# Reviewing a nanobody against a Solirubrobacterales anti-sigma factor antagonist

A loop tyrosine stood out in the site on this target, an anti-sigma factor antagonist from Solirubrobacterales. Beside it lay an aspartate and a helical surface of mixed nonpolar and polar side chains. The binder was a 118-residue nanobody. Every structure and every gain, loss or tie described here was computed, and none was measured.

Target sequence: MSSLARIVVEQHGAFPVVAIEGEVDASNATEISRSIDAALSNHSIALVVDLTETGYLDSAGINLLFALGARLRDRQQRLLLVVDPASPVARIVAISGLAVAERTEETRAAALEQAHAGL

Starting nanobody: QVQLQESGGGLVQAGGSLRLSCAASAALSSFELVGWYRQAPGKERAAAAAAIKGGATYAADSVKGRFTISRDNAKNTVYLQMNSLKPEDTAVYYCAALRSLASDTIYWGQGTQVTVSS

A model of the two together, with the target as the first chain:
């Protein structure tokens, strides 16, 4: 069973938003990464990854997000994360160092505001 | 029960280097995260560097480029190479490990003092 999570994409001009819904681990991290990459274009300025509905991340999920941030920086695009402080993954994002490595906001609205402001 | 034992701390002149070691009583592959945290006098404990199972490493902005975390799986030992040390790096350095990123349980070592003199 490879469908522990799925992505939901919303386009906001040059600022696509990808919500990861469910659980990300080694069994699906590669598939999730490909789905996120498919939502990007060379015209994107920043990608917002919304973890509000993400129930679980292990080391594979965290490594996916680090690698995504690195790929985006190589293309001069930004990664912003949405992490609800009440969510089960908030502590994981903090303790892994991901919240320091990437711009993190508490809501999708705040992340989009920051993405626009960084123009 | 996991035990972590730090060593390698001490007094060093600014600009110098130290290498901290953390010996774990369990295989390093059993942890999703191993890392080094530090607590300066009067401050909260804060992450300095961490290694995520599967390859990612991170270093806090204040030490990026100067501190490098590494592992020796054969010896069950995590290292922190600290170069270009500054007085503000003075702190007690703690090794930490998590079996699962979702777990509330963090295994901590006892800490090793690093003092950087000007």
């Amino acid at each position: 069973m490879s469908s522990l999570a799925r992505i939901v994409v919303e386009q906001h001009g040059a600022f696509p938003v990808v919500a990861i819904e469910g659980e990300v681990d080694a069994s699906n991290a590669t598939e999730i990464s490909r789905s996120i990459d498919a939502a990007l274009s060379n015209h994107s300025i920043a990608l917002v990854v919304d973890l509000t509905e993400t129930g679980y991340l292990d080391s594979a999920g965290i490594n996916l997000l680090f690698a995504l941030g690195a790929r985006l920086r190589d293309r001069q695009q930004r990664l912003l994360l949405v992490v609800d402080p009440a969510s089960p993954v908030a502590r994981i994002v903090a303790i892994s160092g991901l919240a320091v490595a990437e711009r993190t906001e508490e809501t999708r609205a705040a992340a989009l505001e920051q993405a626009h402001a960084g123009l | 029960q996991v035990q972590l034992q730090e060593s390698g701390g001490g007094l060093v002149q600014a600009g110098g280097s130290l290498r901290l070691s953390c010996a774990a009583s369990a295989a390093l592959s059993s942890f999703e995260l191993v890392g080094w945290y530090r607590q300066a006098p009067g401050k909260e404990r804060a992450a300095a560097a961490a290694a995520i199972k599967g390859g990612a490493t991170y270093a806090a902005d204040s030490v990026k480029g100067r501190f490098t975390i590494s592992r020796d799986n054969a010896k069950n030992t995590v290292y922190l190479q600290m170069n270009s040390l500054k007085p503000e790096d003075t702190a007690v350095y703690y090794c930490a490990a998590l079996r699962s990123l979702a777990s509330d349980t963090i295994y901590w070592g006892q800490g090793t003092q690093v003092t950087v003199s000007s």

Numbering runs sequentially along each chain and follows no antibody scheme. In the starting model, CDR1 met target Asp58, Ser59 and Ser96, CDR2 lay against a patch including target Ile62, Asn63 and Phe66, and CDR3 reached from target Tyr56 to Arg91, Ile92 and Ile95. Each candidate was built from the best design so far, called the reference, and compared with it.

## Glu32 to Tyr

When Glu32 to Tyr was introduced into the starting nanobody, predicted binding weakened. This CDR1 glutamate had hydrogen bonded to both the side chain and backbone of target Ser59, despite lying near the like charge of target Asp58. The tyrosine candidate could not be placed reliably, so loss of those bonds was only a plausible cause. Glu32 stayed.

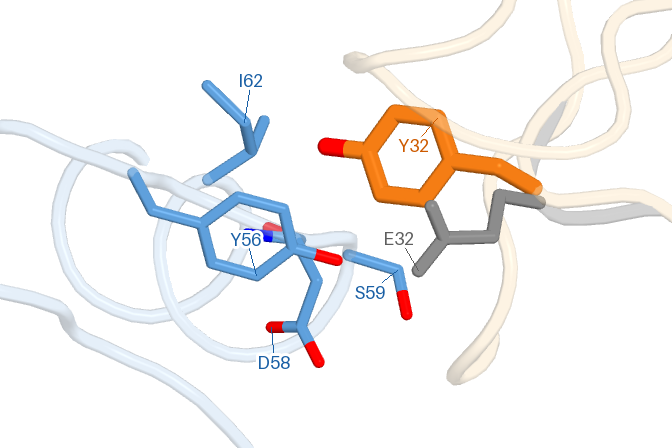
Glu32 to Tyr, laid onto the earlier pose, with the old side chain in gray, the new one in orange and target Tyr56, Asp58, Ser59 and Ile62 in blue. In every panel, a dashed line is a polar contact in that particular model; only those that persist from model to model count as bonds in the text.

## Ala102 to Trp

The next substitution was Ala102 to Trp in CDR3, and modelled binding improved greatly. Alanine had touched only target Tyr56. Tryptophan kept that contact, spread over target Pro88, Val89 and Ile92, and hydrogen bonded to the backbone of target Leu57. An indole offers both a broad nonpolar face and a hydrogen bond donor, and either could have helped. Elsewhere, binder Tyr58 gained contact with target Ser96, while binder Glu32 and Ile106 eased off target Asp58 and Ile95, respectively. This candidate became the reference.

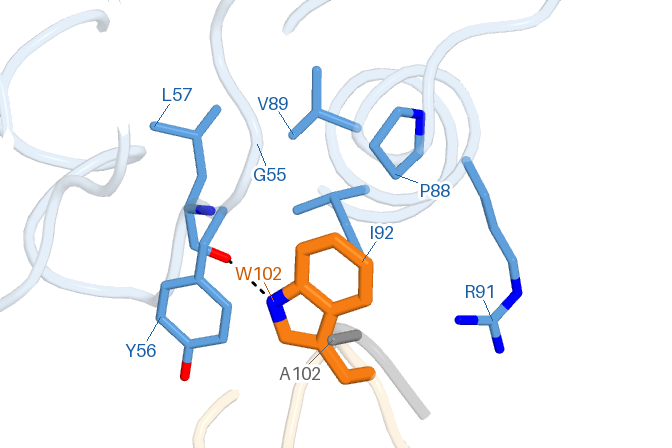
Ala102 to Trp, with target Tyr56, Leu57, Pro88, Val89 and Ile92.

## Leu101 to Ile

Changing Leu101 to Ile sent predicted binding sharply down. The CDR3 leucine had rested against target Asp58 and Ile92, with its backbone hydrogen bonded to target Arg91. No dependable pose emerged for the isoleucine candidate. Isoleucine is the same size but branches nearer the backbone, which suggested that shape mattered here. Leu101 was kept.

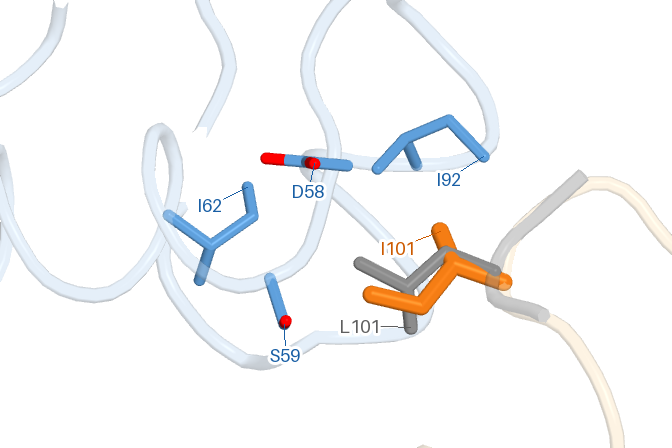
Leu101 to Ile, with target Asp58, Ser59, Ile62 and Ile92.

## Leu33 to Tyr, Trp102 to Met and Asp104 to Gly

Relative to the reference, combining Leu33 to Tyr, Trp102 to Met and Asp104 to Gly made a much poorer predicted binder. In CDR1, Leu33 had grazed target Ile95 and Ser96, whereas tyrosine settled against Ile95. Met102 retained much of the tryptophan's packing and touched target Leu57, but lost the hydrogen bond to that residue's backbone and the contact with target Val89. Gly104 made a backbone hydrogen bond to target Arg91, which aspartate had only brushed. The drop could not be assigned to any one substitution, and none was carried forward.

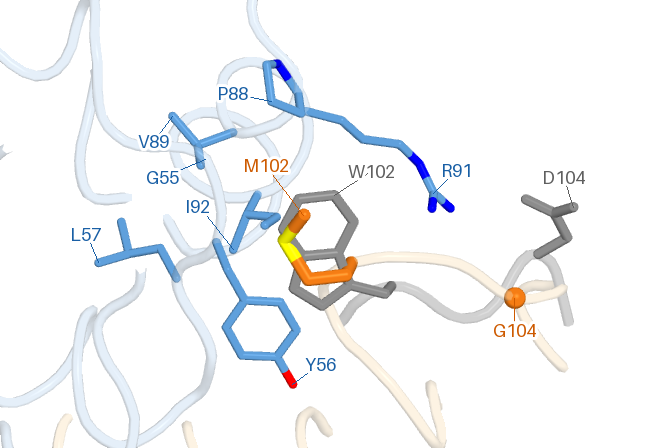
Trp102 to Met and Asp104 to Gly, with target Tyr56, Leu57, Pro88, Val89, Arg91 and Ile92.

## Asp104 to Glu

When Asp104 to Glu was introduced alone, computed binding weakened. The CDR3 aspartate had made glancing contact with target Arg91, while the longer glutamate found no lasting partner. The charge was unchanged, and so faint a contact explained little of the decline. The reference stood.

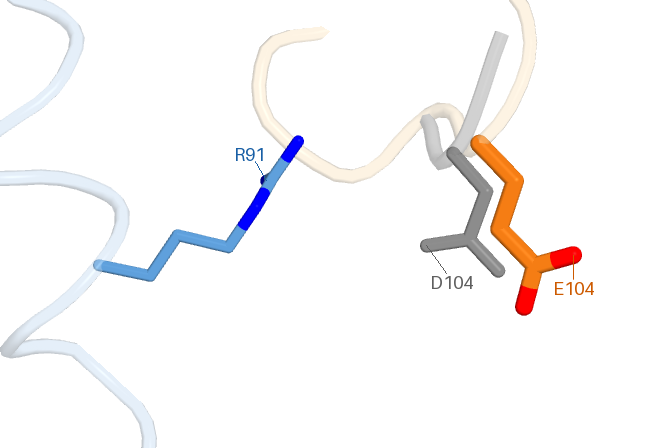
Asp104 to Glu, with target Arg91.

## Glu32 to Arg

For Glu32 to Arg, the prediction was much worse binding. A positive charge might seem suited to the neighborhood of target Asp58, but the candidate gave no trustworthy pose. Arginine's side chain cannot accept hydrogen bonds as a carboxylate does, so it probably could not reproduce the glutamate's hold on target Ser59. The substitution was dropped.

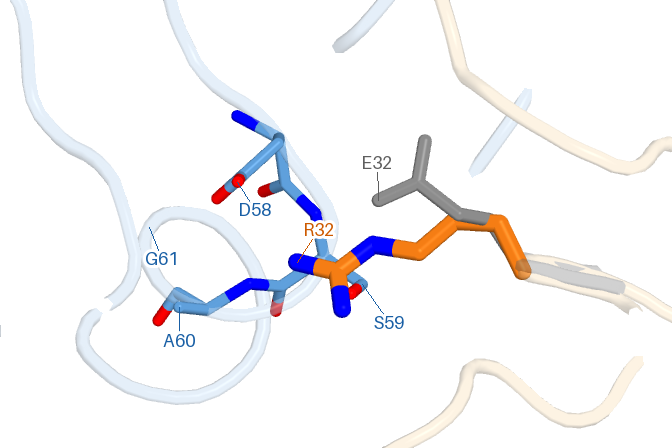
Glu32 to Arg, laid onto the earlier pose, with target Asp58, Ser59, Ala60 and Gly61.

## Tyr58 to Phe, Asp104 to Glu and Thr105 to Asn

With Tyr58 to Phe, Asp104 to Glu and Thr105 to Asn made together, predicted binding went up. In CDR2, Tyr58 had lain against target Phe66, Ser96 and Gly97; phenylalanine, lacking the hydroxyl, met target Gly97 and Val100. Glu104 again gave up the faint contact with target Arg91, and binder position 105 had no steady contact before or after. Since Glu104 alone had been unfavorable, the gain presumably came from the other substitutions or from the combination. All three entered the reference.

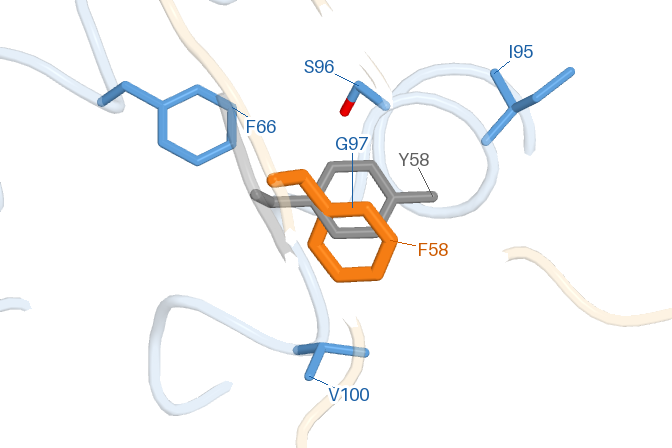
Tyr58 to Phe, with target Phe66, Ile95, Ser96, Gly97 and Val100.

## Ile106 to Tyr

Against this reference, Ile106 to Tyr made the nanobody a better predicted binder. The CDR3 isoleucine no longer had a steady contact, and the longer tyrosine just reached target Arg91 and Ile95. Meanwhile, binder Leu98 lost its contact with target Ile95. These small shifts did not clearly account for the gain. Tyr106 was carried forward.

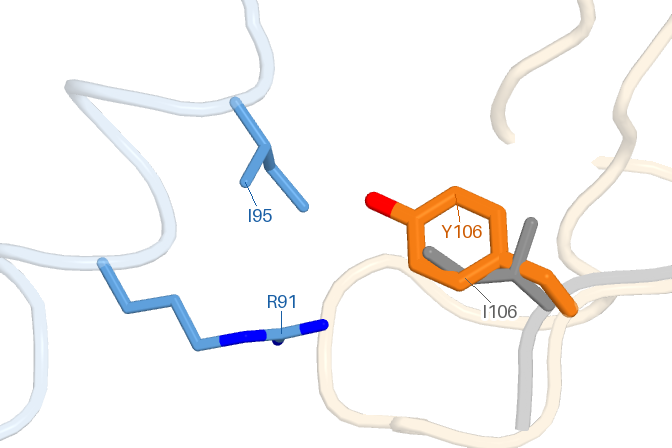
Ile106 to Tyr, with target Arg91 and Ile95.

## Ser103 to Ala

When Ser103 to Ala was introduced, modelled binding was essentially unchanged. This CDR3 residue hydrogen bonded to target Arg91 through its backbone, and alanine did the same, so the serine hydroxyl appeared dispensable. The reference kept Ser103.

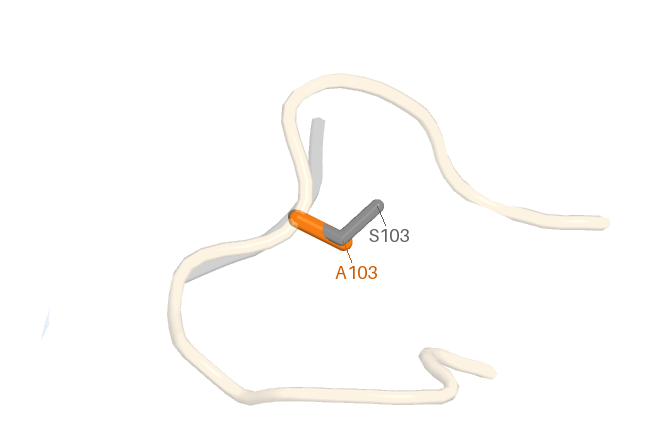
Ser103 to Ala, with no target residue near enough to be drawn.

## Ser103 to Asn

Next came Ser103 to Asn, and predicted binding worsened. The backbone hydrogen bond to target Arg91 disappeared, leaving asparagine without a stable contact. Binder Glu104 gained a salt bridge to that arginine and binder Leu101 reached target Ile95, but these apparently did not compensate. The larger side chain may have shifted the loop, and it was not adopted.

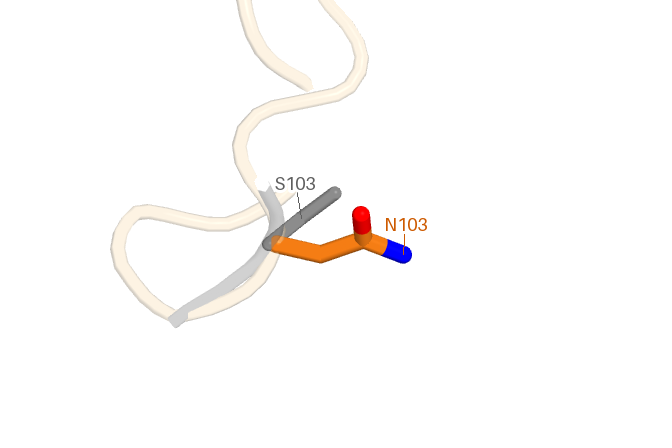
Ser103 to Asn, with no target residue close enough to show.

## Ala56 to Met

Changing binder Ala56 to Met drove computed binding far down. The CDR2 alanine had nestled against target Phe66 while its backbone hydrogen bonded to target Asn63. Methionine touched both residues but lost the bond, and binder Ile52 came away from target Ile62. The added bulk probably held CDR2 off the helix. Ala56 stayed.

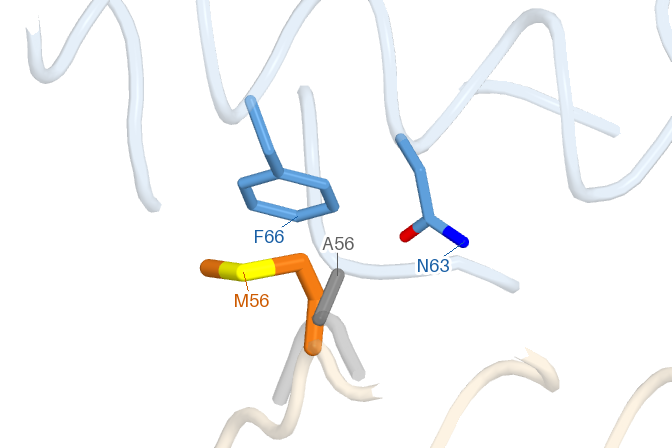
Ala56 to Met, with target Asn63 and Phe66.

## Leu101 to Glu

Relative to the reference, Leu101 to Glu made a far poorer predicted binder. Leucine had contacted target Asp58, Arg91 and Ile92, whereas the glutamate candidate's placement was uncertain. A carboxylate between an aspartate and a nonpolar side chain would probably be unfavorable. Together with the isoleucine result, this pointed to a need for leucine's shape as well as its nonpolar character. Leu101 remained.

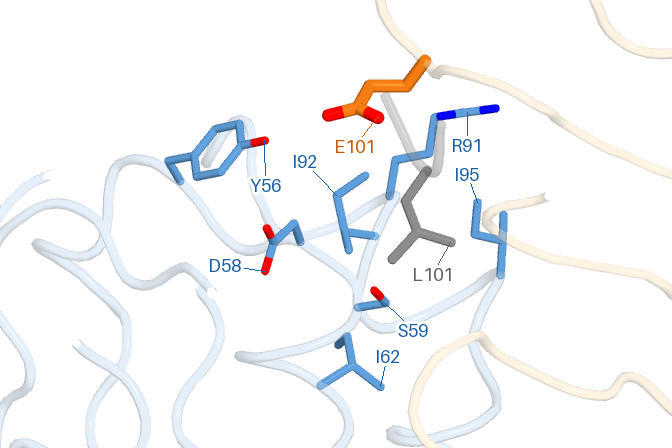
Leu101 to Glu, laid onto the earlier pose, with target Asp58, Ile62, Arg91, Ile92 and Ile95.

## Glu32 to Gln

When Glu32 to Gln was introduced, predicted binding weakened. Glutamine removed the like charge near target Asp58 and still lay against target Ser59, but the hydrogen bonds to the serine were gone. Because the two side chains are so similar in size, the result suggested that the carboxylate's bonds outweighed any repulsion, consistent with the tyrosine and arginine candidates. Glu32 was retained.

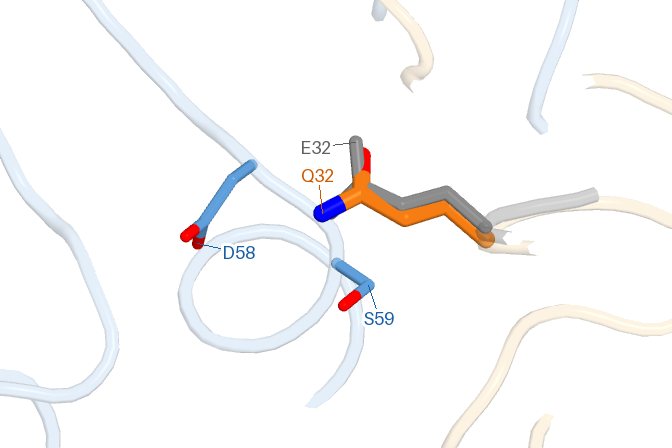
Glu32 to Gln, with target Asp58 and Ser59.

## Ala56 to Gly

In the case of binder Ala56 to Gly, modelled binding worsened. Glycine preserved the backbone hydrogen bond to target Asn63 but had no methyl group to set against target Phe66. That small nonpolar contact seemed to matter, although glycine's flexibility may also have carried a cost. The reference was unchanged.

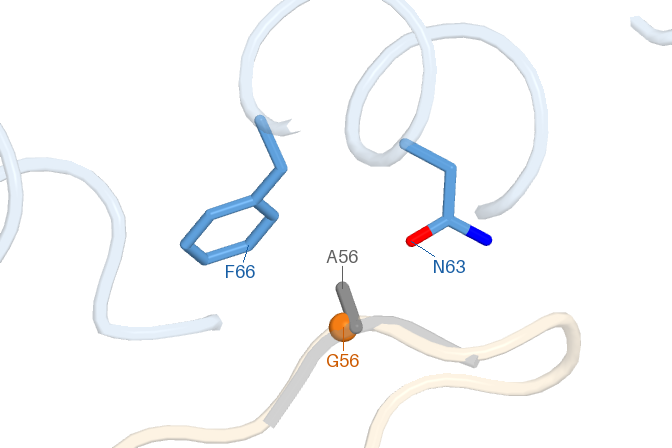
Ala56 to Gly, with target Asn63 and Phe66.

## Phe58 to Ser

On changing binder Phe58 to Ser, predicted binding rose. In the reference, the ring lay against target Ser96 and Gly97. Serine touched target Phe66 and Gly97 and hydrogen bonded to the backbone of target Ser96. Its short side chain apparently placed a hydroxyl where the target backbone could use it, as neither aromatic residue had done. This candidate became the reference.

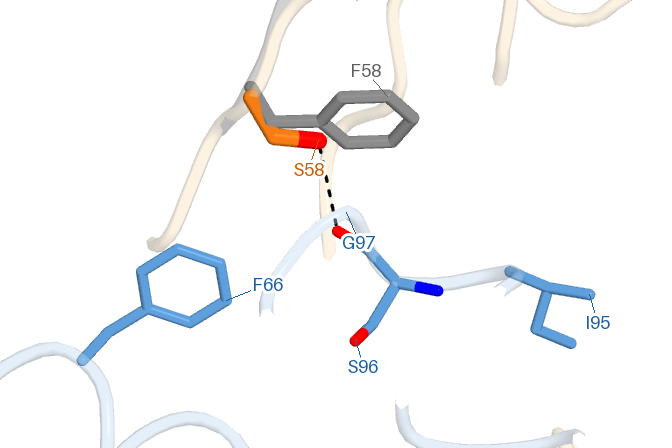
Phe58 to Ser, with target Phe66, Ile95, Ser96 and Gly97.

## Trp102 to Gln

Compared with the reference, Trp102 to Gln gave a roughly equivalent predicted binder. Glutamine gave up the packing against target Pro88, Val89 and Ile92, yet kept the contact with target Tyr56 and the hydrogen bond to the backbone of target Leu57. Binder Glu104 also came to rest against target Arg91. Tryptophan and glutamine shared the Leu57 bond, which alanine and methionine lacked, so it may have mattered more than the broad nonpolar surface. Trp102 stayed in the reference.

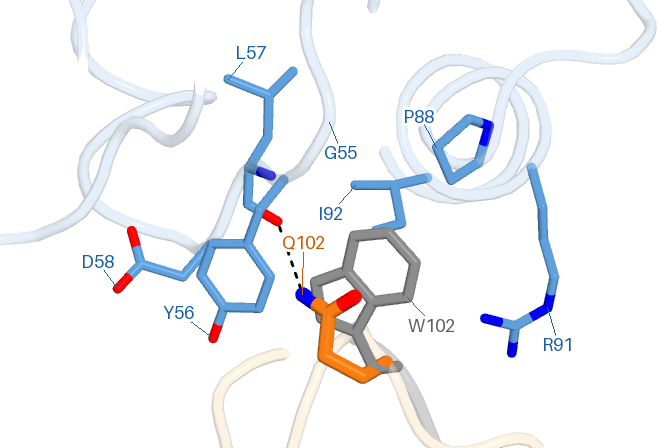
Trp102 to Gln, with target Tyr56, Leu57, Pro88, Arg91 and Ile92.

## Ser103 to Val

When Ser103 to Val was introduced, computed binding weakened. Like asparagine, valine lost the backbone hydrogen bond to target Arg91, while binder Leu101 and Glu104 gained contacts with target Ile95 and Arg91, respectively. A polar and a nonpolar replacement had behaved alike, pointing to size as the likely problem. Ser103 was kept.

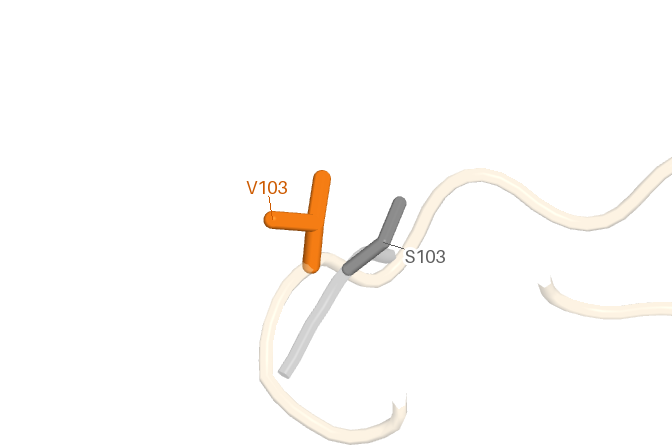
Ser103 to Val, with no target residue near enough to appear.

## Ala56 to Glu

For binder Ala56 to Glu, the predicted consequence was much worse binding. Glutamate touched target Asn63 and Phe66 but, like methionine, forfeited alanine's backbone hydrogen bond to Asn63. The shared loss suggested crowding by a long side chain more than an effect of charge. The substitution was discarded.

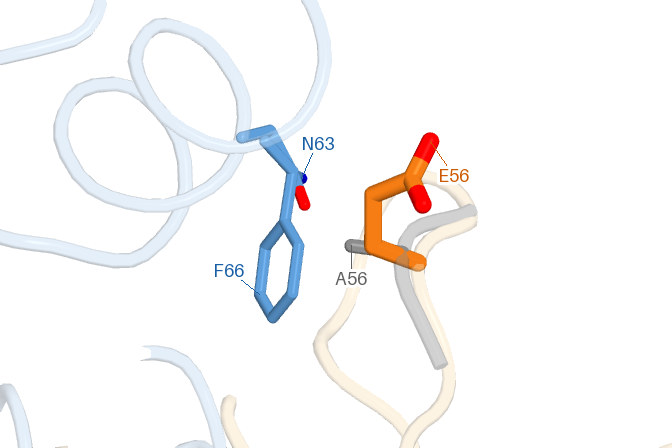
Ala56 to Glu, with target Asn63 and Phe66.

## Glu104 to Asn

With Glu104 changed to Asn, predicted binding stayed about level. Glutamate had only skimmed target Arg91, whereas asparagine hydrogen bonded to it, and binder Ala56 gained packing against target Asn63. The added contacts brought no clear benefit, perhaps because the new bond merely replaced bonds to water. Glu104 remained.

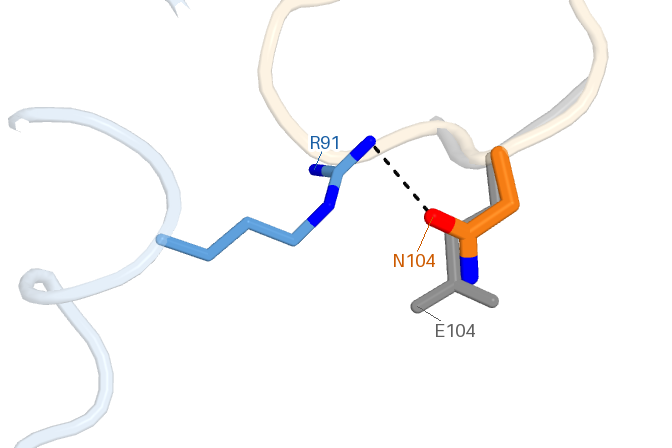
Glu104 to Asn, with target Arg91.

## The resulting design

The best design overall was the candidate that introduced Phe58 to Ser. It differed from the start by Tyr58 to Ser, Ala102 to Trp, Asp104 to Glu, Thr105 to Asn and Ile106 to Tyr. Its predicted binding was far better than that of the starting nanobody, and its interface was modelled with confidence.

Final sequence: QVQLQESGGGLVQAGGSLRLSCAASAALSSFELVGWYRQAPGKERAAAAAAIKGGATSAADSVKGRFTISRDNAKNTVYLQMNSLKPEDTAVYYCAALRSLWSENYYWGQGTQVTVSS

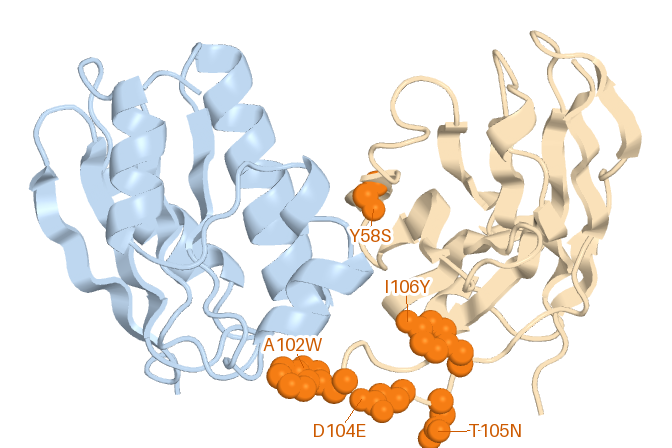
The whole final complex, with the target in pale blue, the binder in pale orange and the side chains that differ from the start as orange spheres.

## What this target wanted from a binder

The predictions favored hydrogen bonds to the target's backbone, supported by close packing. At binder position 32 they preferred glutamate, which bonded to target Ser59 despite the neighboring aspartate. At binder position 58 they preferred a serine reaching the backbone of target Ser96. Position 102 did best with a side chain that lay against target Tyr56 and bonded to the backbone of target Leu57, as both tryptophan and glutamine did.

Elsewhere they favored a precise fit: leucine at binder position 101 against target Asp58 and Ile92, alanine at binder position 56 against target Phe66, and serine or alanine at position 103, where the backbone bonded to target Arg91. Tyrosine at position 106 helped for unclear reasons. Binder Leu33, Ile52 and Lys53 also formed part of the interface, but none was varied alone.

The changes to avoid, on these predictions, were replacing Glu32 to relieve its apparent charge clash, reshaping or charging Leu101, removing the methyl of Ala56, and adding bulk at binder positions 56 or 103, where larger side chains gave up the binder's own backbone hydrogen bonds to the target.